# Side-chain changes in a nanobody against a DUF559 domain-containing protein

The target was a bacterial DUF559 domain-containing protein.

Target sequence: MHNHKHLEERRKELRKSLTPAEASLWKSLQRKQLKNRKFRRQHSINNFIVDFYCASEKLIVELDGAVHLDFAQQNYDYERTQILENLGFRIIRFENKLIFENLPEVLENIASHFKD

Starting nanobody, numbered sequentially along the chain: EVQVVESGGGLVQPGGSLRLSCAASGFTLVSRNYSMAWYRQAPGNQHERVAIISSPGSTFYPDSVKGRFTISRDNAKNTGYLQMNSLKSEDTAVYYCARLRGLTAYFFDADYWGQGTQVTVSS

The predicted pose of the binder on its target:
């Protein structure tokens, strides 16, 4: 993909219309609240900005805020996912409204991916 | 062999009901790390997730189908279901069953899915 910067900037703009969902999830992830794992918010990996990242688990957690992405943006997100997973990270995503509808279940799903 | 087979689609009048089935073989459909979901796609549209059931059994629905659709599973049969009631013409689509890591809206995050089953709601 030859023009990743434009698509990454558009991805960042969609996240900048930022929902309370990111703030809500962060309140539960910060300060190692989820099984003593440290998460970082808005972290850079291989020139991609990811929503939440736990280094000890190599786990990326992302909120899906745009259900009507055009085909170019969807293809970019797919290729971005492949690049990050080839680097050894695991990516899981949650639709924004599920953060409001059932945060405990979202947190349990995130924790289920930890390497206990 | 790994396989996902959706069935139960068909032609139904508005207000009618259908029950879709999702039979999985060669892998476990719902487990601690995985959720199961139903997506639909009408021509020219992107996939829309219409139901998801998590490993502990929590369910989630978009407003467009909430109260009309019910997702369920039978883990002993490795089978998922979508009960669709009060069907409307806008529910016409191909319906896909998928296994997911998270609770994503994105169909491309599915690691297994079937060929789909057509649901047509028409007088």
């Amino acid at each position: 993909m030859h023009n990743h910067k434009h698509l990454e900037e558009r991805r960042k703009e969609l996240r900048k219309s930022l929902t309370p969902a990111e703030a809500s999830l962060w309140k539960s992830l910060q300060r190692k609240q989820l099984k003593n794992r440290k998460f970082r918010r808005q972290h850079s990996i291989n020139n991609f900005i990811v929503d939440f990242y736990c280094a000890s688990e190599k786990l990326i957690v992302e909120l899906d805020g745009a259900v009507h992405l055009d085909f170019a943006q969807q293809n970019y997100d797919y290729e971005r996912t492949q690049i990050l997973e080839n680097l050894g990270f695991r990516i899981i995503r949650f639709e924004n409204k599920l953060i409001f509808e059932n945060l405990p279940e979202v947190l349990e799903n995130i924790a289920s991916h930890f390497k206990d | 062999e790994v396989q996902v087979v959706e069935s139960g689609g068909g032609l139904v009048q508005p207000g009618g009901s259908l029950r879709l089935s999702c039979a999985a073989s060669g892998f476990t459909l719902v487990s601690r790390n995985y959720s199961m979901a139903w997506y639909r796609q009408a021509p020219g549209n992107q996939h829309e997730r219409v139901a998801i059931i998590s490993s502990p059994g929590s369910t989630f629905y978009p407003d467009s189908v909430k109260g009309r659709f019910t997702i369920s599973r039978d883990n002993a049969k490795n089978t998922g279901y979508l009960q669709m009631n009060s069907l409307k013409s806008e529910d016409t689509a191909v319906y896909y069953c998928a296994r997911l890591r998270g609770l994503t809206a994105y169909f491309f995050d599915a690691d297994y899915w079937g060929q789909g089953t057509q649901v047509t709601v028409s007088s």

Nothing was measured in the laboratory: all structures and effects on binding were computed predictions.

## Step 1: Binder Gly102

Serine in place of Gly102, in CDR3, was predicted to leave binding about unchanged. Glycine had only grazed target Arg93, Phe94 and Asn109. Serine rested against target Ile92 and hydrogen-bonded to the Arg93 backbone, but binder Arg101 lost its backbone hydrogen bond to target Asn109. Gain and loss may have cancelled, and the starting design remained the baseline.

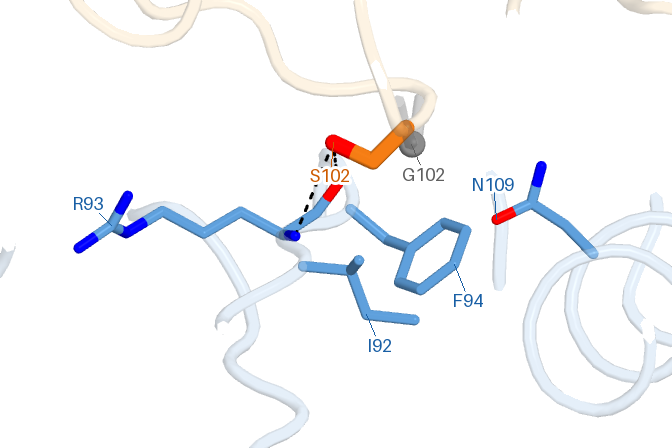
Serine (orange) in place of Gly102 (gray), with target Ile92, Arg93, Phe94 and Asn109 in blue. In every panel, a dashed line is a polar contact in that particular model; the description keeps to bonds found in a majority of the models.

## Step 2: Binder Leu103

Asparagine in place of Leu103, in CDR3, made the binder inferior to the baseline in predicted binding. Leucine had formed backbone-to-backbone hydrogen bonds with target Arg93 and Glu95 while its side chain lay against Phe94 and Leu98. The variant could not be placed reliably, but a small polar amide probably suited that hydrophobic patch poorly.

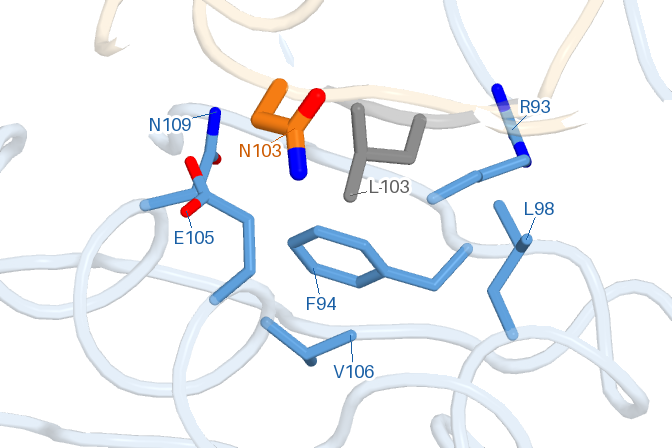
Asparagine in place of Leu103, overlaid on the baseline pose near target Phe94 and Leu98.

## Step 3: Binder Arg101

With aspartate in place of Arg101, in CDR3, modelled binding was far weaker than in the baseline. Arginine had formed a salt bridge with target Glu85 and leaned on His113, despite the like charge of target Arg90 nearby. No dependable complex emerged. Reversing the charge plausibly turned attraction to Glu85 into repulsion.

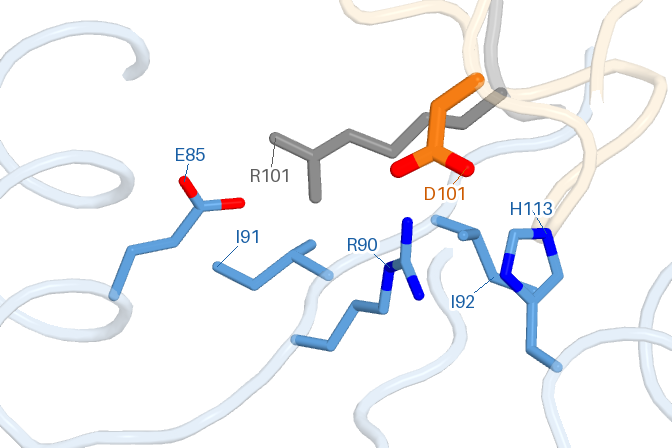
Aspartate in place of Arg101, overlaid on the baseline pose near target Glu85, Arg90 and His113.

## Step 4: Binder Arg101

With leucine in place of Arg101, predicted binding deteriorated sharply. Leucine could neither repel target Arg90 nor pair with target Glu85, and the variant had no well-defined binding mode. Since a neutral residue also fared badly, the position appeared to need arginine's reach and positive charge.

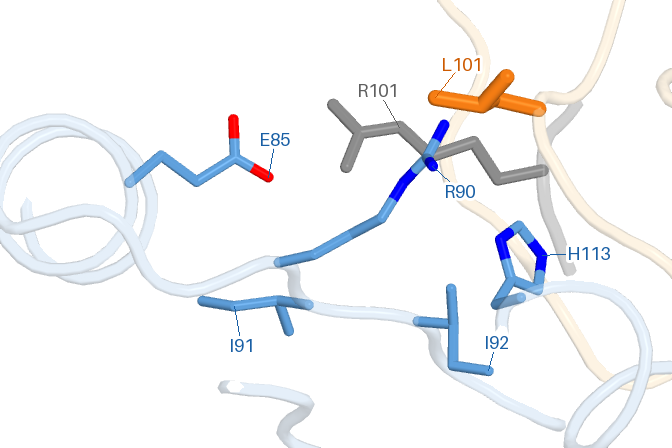
Leucine in place of Arg101, overlaid on the baseline pose near target Glu85, Arg90 and His113.

## Step 5: Binder Asn33 and Tyr106

Glycine in place of Asn33 (CDR1), together with asparagine in place of Tyr106 (CDR3), left computed binding essentially unchanged. Asn33 had hydrogen-bonded to the backbone of target Ser112, whereas glycine used its own backbone to reach target Asn109 and His113. Tyr106 had fitted against target Asp64, Leu69 and Arg93 and hydrogen-bonded to Asp77, while its replacement merely brushed Asp64 and Arg93. One change may have offset the other, and neither was kept.

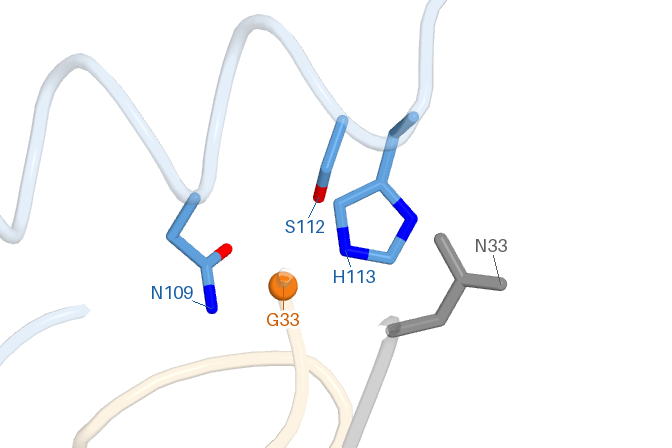
Glycine in place of Asn33, beside target Asn109, Ser112 and His113.

## Step 6: Binder Tyr106

Serine in place of Tyr106 made the binder far inferior to the baseline in expected affinity. Its position on the target was uncertain. Serine retained a hydroxyl but lacked the ring that had carried one to target Asp77 and covered Asp64, Leu69 and Arg93, so it was probably too short.

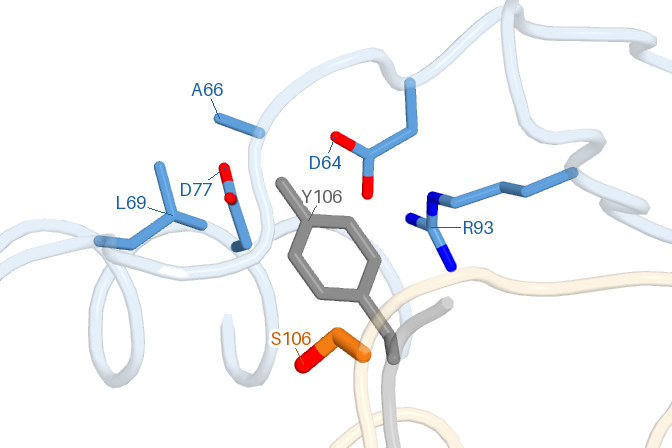
Serine in place of Tyr106, with target Asp64, Leu69, Asp77 and Arg93.

## Step 7: Binder Gly102

With valine in place of Gly102, predicted binding was much weaker than in the baseline. No convincing arrangement with the target was found. Glycine had sat beside target Arg93, Phe94 and Asn109, where serine was tolerated, suggesting that branched valine crowded the site or strained the loop.

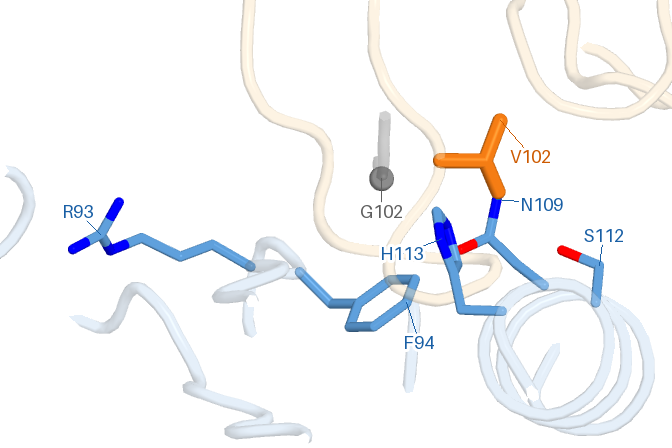
Valine in place of Gly102, overlaid on the baseline pose near target Arg93, Phe94 and Asn109.

## Step 8: Binder Phe60 and Thr104

With leucine in place of Phe60 (CDR2) and arginine in place of Thr104 (CDR3), modelled binding deteriorated greatly. Phe60 had rested on target Leu98 and Asn102, and Thr104 had lain against target Arg93, pairing with its backbone. The variant lacked a credible bound structure. Lost aromatic packing or a new positive charge beside Arg93 could have been responsible, but the effects were inseparable.

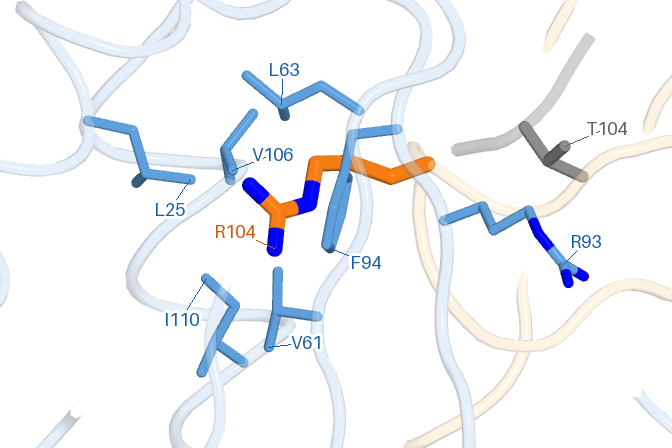
Arginine in place of Thr104, overlaid on the baseline pose near target Leu63, Arg93 and Phe94.

## Step 9: Binder Ser54

Glutamate in place of Ser54, in CDR2, was predicted to weaken binding. Serine had sat against target Glu105 and hydrogen-bonded to it. Although the new geometry was unresolved, exchanging a small hydrogen-bond donor for a carboxylate probably brought two negative charges together.

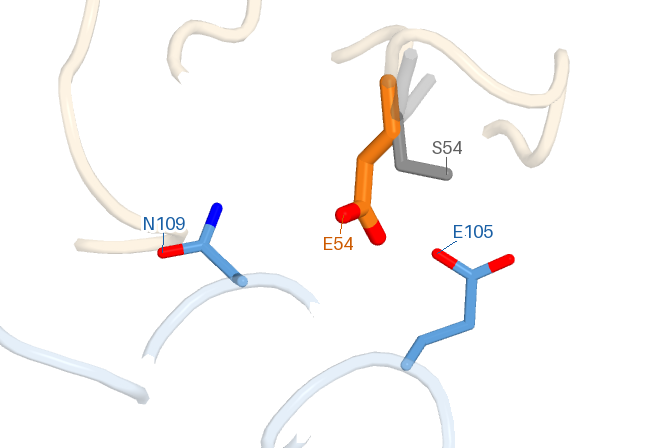
Glutamate in place of Ser54, with target Glu105 and Asn109.

## Step 10: Binder Tyr61

Arginine in place of Tyr61, in CDR2, left the binder inferior to the baseline in computed binding. Tyrosine had made no consistent contact with the target, and the variant could not be positioned with confidence. The contacts did not explain this loss.

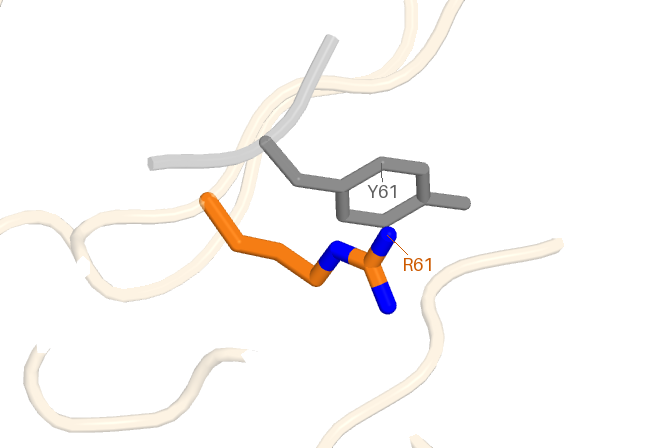
Arginine in place of Tyr61, with no target residue close enough to be drawn.

## Step 11: Binder Ser35

With leucine in place of Ser35, in CDR1, the predicted association was weaker than in the baseline. Serine had made only glancing contact with target Asn109, so there was little interaction to lose. Leucine may have been too bulky, though no trustworthy complex was available to show this.

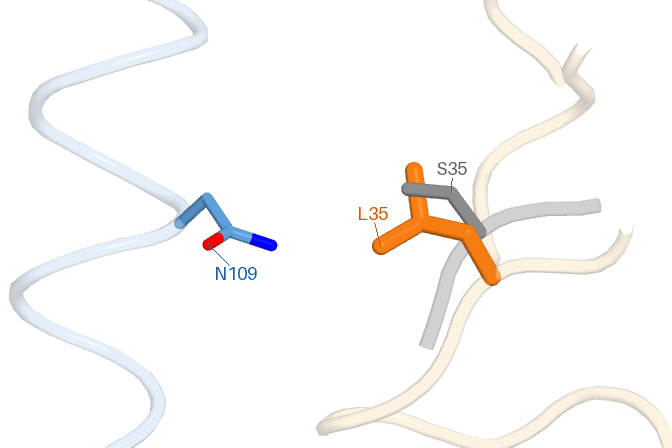
Leucine in place of Ser35, with target Asn109.

## Step 12: Binder Leu103

With arginine in place of Leu103, expected binding deteriorated severely. The variant found no clear seat on the target. Burying a charge against target Phe94 and Leu98 would be costly, which may explain why arginine fared even worse than asparagine had.

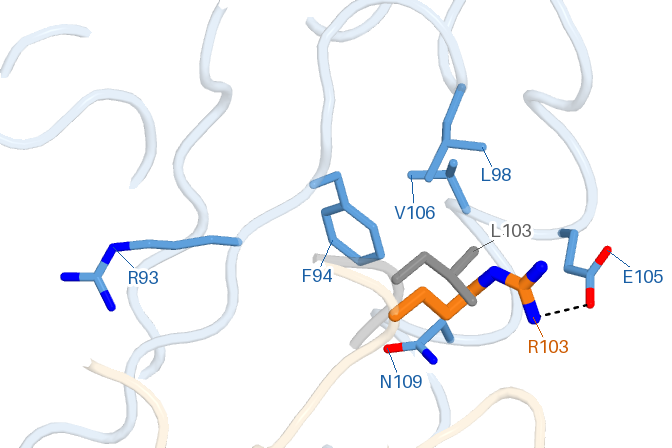
Arginine in place of Leu103, with target Arg93, Phe94, Leu98 and Glu105.

## Step 13: Binder Asn33 and Thr104

Glycine in place of Asn33, combined with serine in place of Thr104, strengthened predicted binding, and both entered the baseline. The glycine backbone hydrogen-bonded to target Ser112 and His113, where asparagine had bonded only to Ser112. Serine preserved the backbone pairing with target Arg93 but gave up threonine's packing.

Elsewhere, binder Tyr106 gained contact with target Gln74, and binder Arg101 no longer lay close to target Arg90. Hydrogen bonds from binder Gln46 to target Leu69 and from binder Arg101 to target Asn109 disappeared. The smaller residues may have let the loops settle differently, but neither change was tested alone.

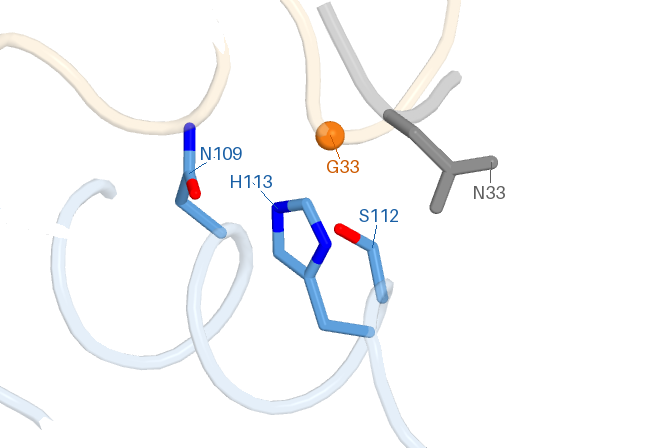
Glycine in place of Asn33, with target Asn109, Ser112 and His113.

## Step 14: Binder Gly33

Histidine in place of Gly33 made the binder inferior to the new baseline in modelled binding. Histidine still hydrogen-bonded to target Ser112 and His113, and binder Gln46 regained its bond to the backbone of target Leu69. The contacts therefore offered no clear explanation, although glycine's flexibility may have mattered.

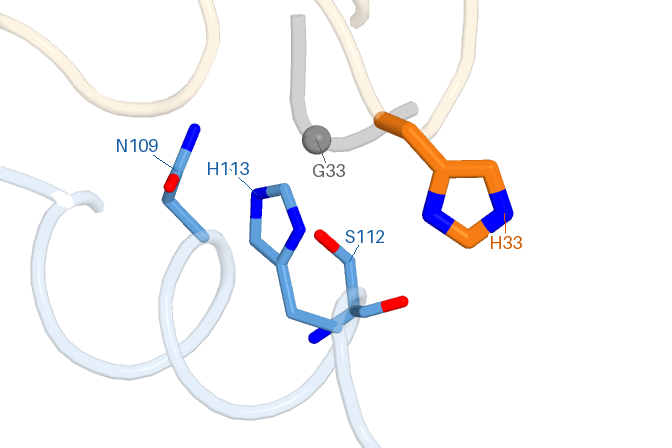
Histidine in place of Gly33, with target Asn109, Ser112 and His113.

## Step 15: Binder Arg32 and Tyr106

With lysine in place of both Arg32 (CDR1) and Tyr106, computed binding was weaker than in the baseline. Lys32 stayed against target Ser112 and avoided the like charge of target Lys35, but lost arginine's salt bridge to Glu108. Lys106 formed salt bridges with target Asp64 and Asp77, yet both it and binder Phe108 lost packing with target Gln74. The new charge pairs apparently did not repay these losses, though neither change could be blamed individually.

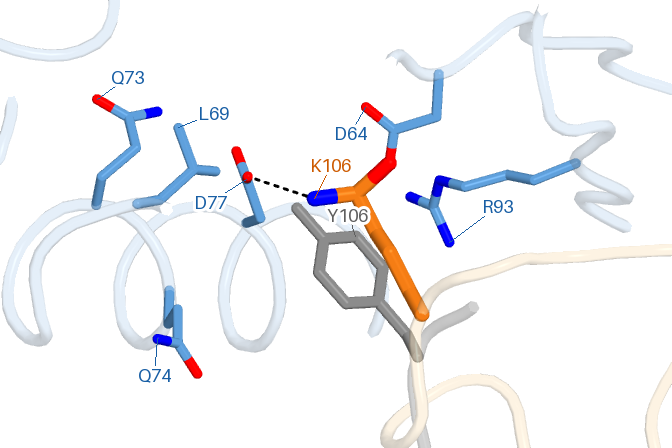
Lysine in place of Tyr106, with target Asp64, Gln74, Asp77 and Arg93.

## Step 16: Binder Tyr34 and Ser104

With glutamate in place of Tyr34 (CDR1) and aspartate in place of Ser104, predicted binding fell steeply. Tyr34 had only skimmed target His113, while Ser104 had paired with the backbone of target Arg93. No reliable structure of the complex resulted. Either carboxylate might have been costly to bury, or aspartate might have disturbed the backbone pairing.

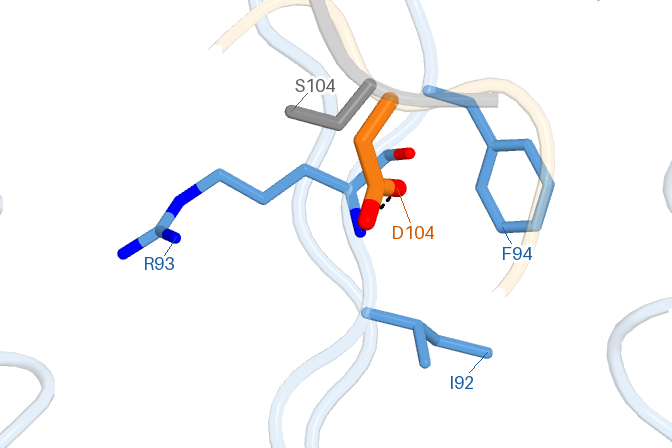
Aspartate in place of Ser104, with target Ile92, Arg93 and Phe94.

## Step 17: Binder Arg101 and Asp109

Methionine in place of Arg101 and tyrosine in place of Asp109, both in CDR3, greatly weakened modelled binding. Arg101 had formed a salt bridge with target Glu85 and touched Ile92, while Asp109 had formed another with target Arg93. The variant's placement was doubtful, but neutral side chains could preserve neither bridge. Given the earlier Arg101 variants, losing arginine alone might have sufficed.

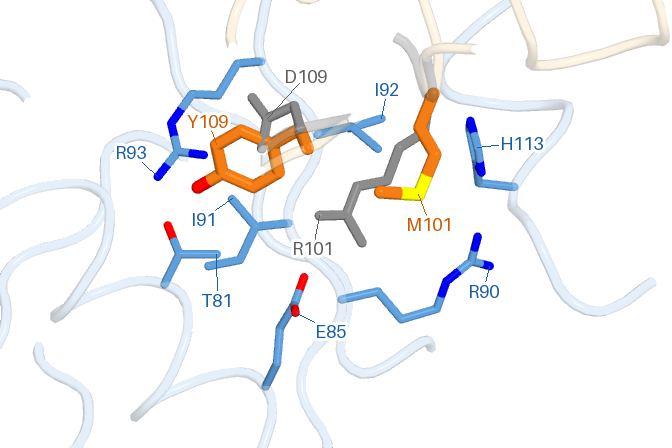
Methionine in place of Arg101 and tyrosine in place of Asp109, overlaid on the baseline pose near target Glu85, Ile92 and Arg93.

## Step 18: Binder Leu103

Tyrosine in place of Leu103 made the binder superior to the baseline in predicted binding, and it was retained. Like leucine, tyrosine paired with the backbone of target Arg93 and lay against Phe94 and Leu98, but it added a hydrogen bond to target Glu105. The gain came despite binder Arg101 again approaching target Arg90. Unlike asparagine or arginine, tyrosine seemingly supplied a polar tip without sacrificing hydrophobic contact.

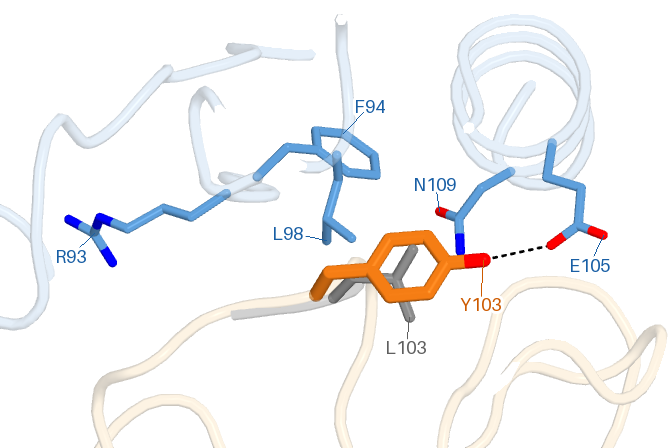
Tyrosine in place of Leu103, with target Arg93, Phe94, Leu98 and Glu105.

## Step 19: Binder Ala105

With tyrosine in place of Ala105, in CDR3, computed binding was stronger than in the baseline, and the change was kept. Alanine had nestled against target Val67, whereas tyrosine made only faint contact with target Asp64. These contacts did not account for the improvement.

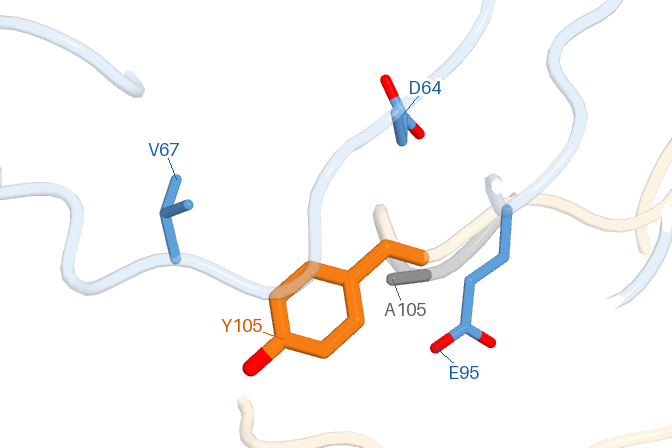
Tyrosine in place of Ala105, with target Asp64, Val67 and Glu95.

## The resulting design and the target's preferences

The best design carried glycine in place of Asn33, tyrosine in place of Leu103, serine in place of Thr104 and tyrosine in place of Ala105. Its predicted binding was far better than that of the starting nanobody, although its interface was modelled with only moderate confidence.

Final sequence: EVQVVESGGGLVQPGGSLRLSCAASGFTLVSRGYSMAWYRQAPGNQHERVAIISSPGSTFYPDSVKGRFTISRDNAKNTGYLQMNSLKSEDTAVYYCARLRGYSYYFFDADYWGQGTQVTVSS

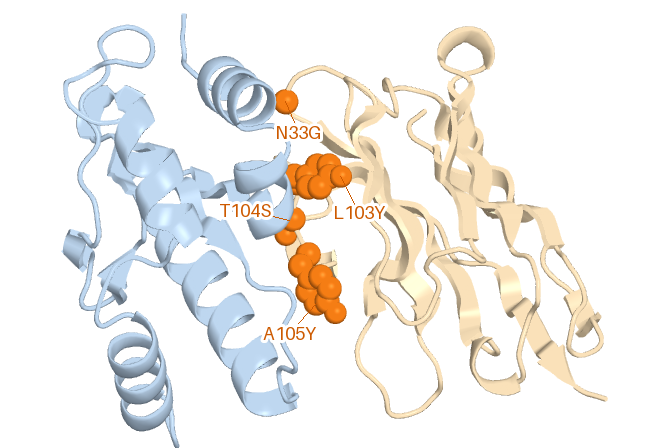
The whole final complex, with the target pale blue, the binder pale orange and the side chains that differ from the start as orange spheres.

The predictions favored a CDR3 that paired its backbone, at positions 103 and 104, with the target strand bearing Arg93 and Glu95. Binder position 103 did best with a large, mostly hydrophobic side chain over target Phe94 and Leu98. Tyrosine was preferred, although its hydrogen bond to target Glu105 was absent from the final model. Around it, the favored binder residues were Arg101 facing target Glu85, glycine or serine at 102, a small neutral residue at 104, tyrosine at 105, and Tyr106 reaching target Asp77.

Outside CDR3, the models favored binder Gly33 beside target His113 and a small hydrogen-bond donor at 54 facing target Glu105. Binder Phe60 and Phe108 supplied further packing, while binder Arg32, Arg49 and Asp109 formed salt bridges with target Glu108, Glu95 and Arg93, respectively, though none of these five was changed alone.

The predictions argued against removing the binder's positive charge at 101, adding branched bulk at 102 or 35, placing an acid at 54, putting a small polar or charged residue at 103, or giving up the tyrosines at 61 and 106.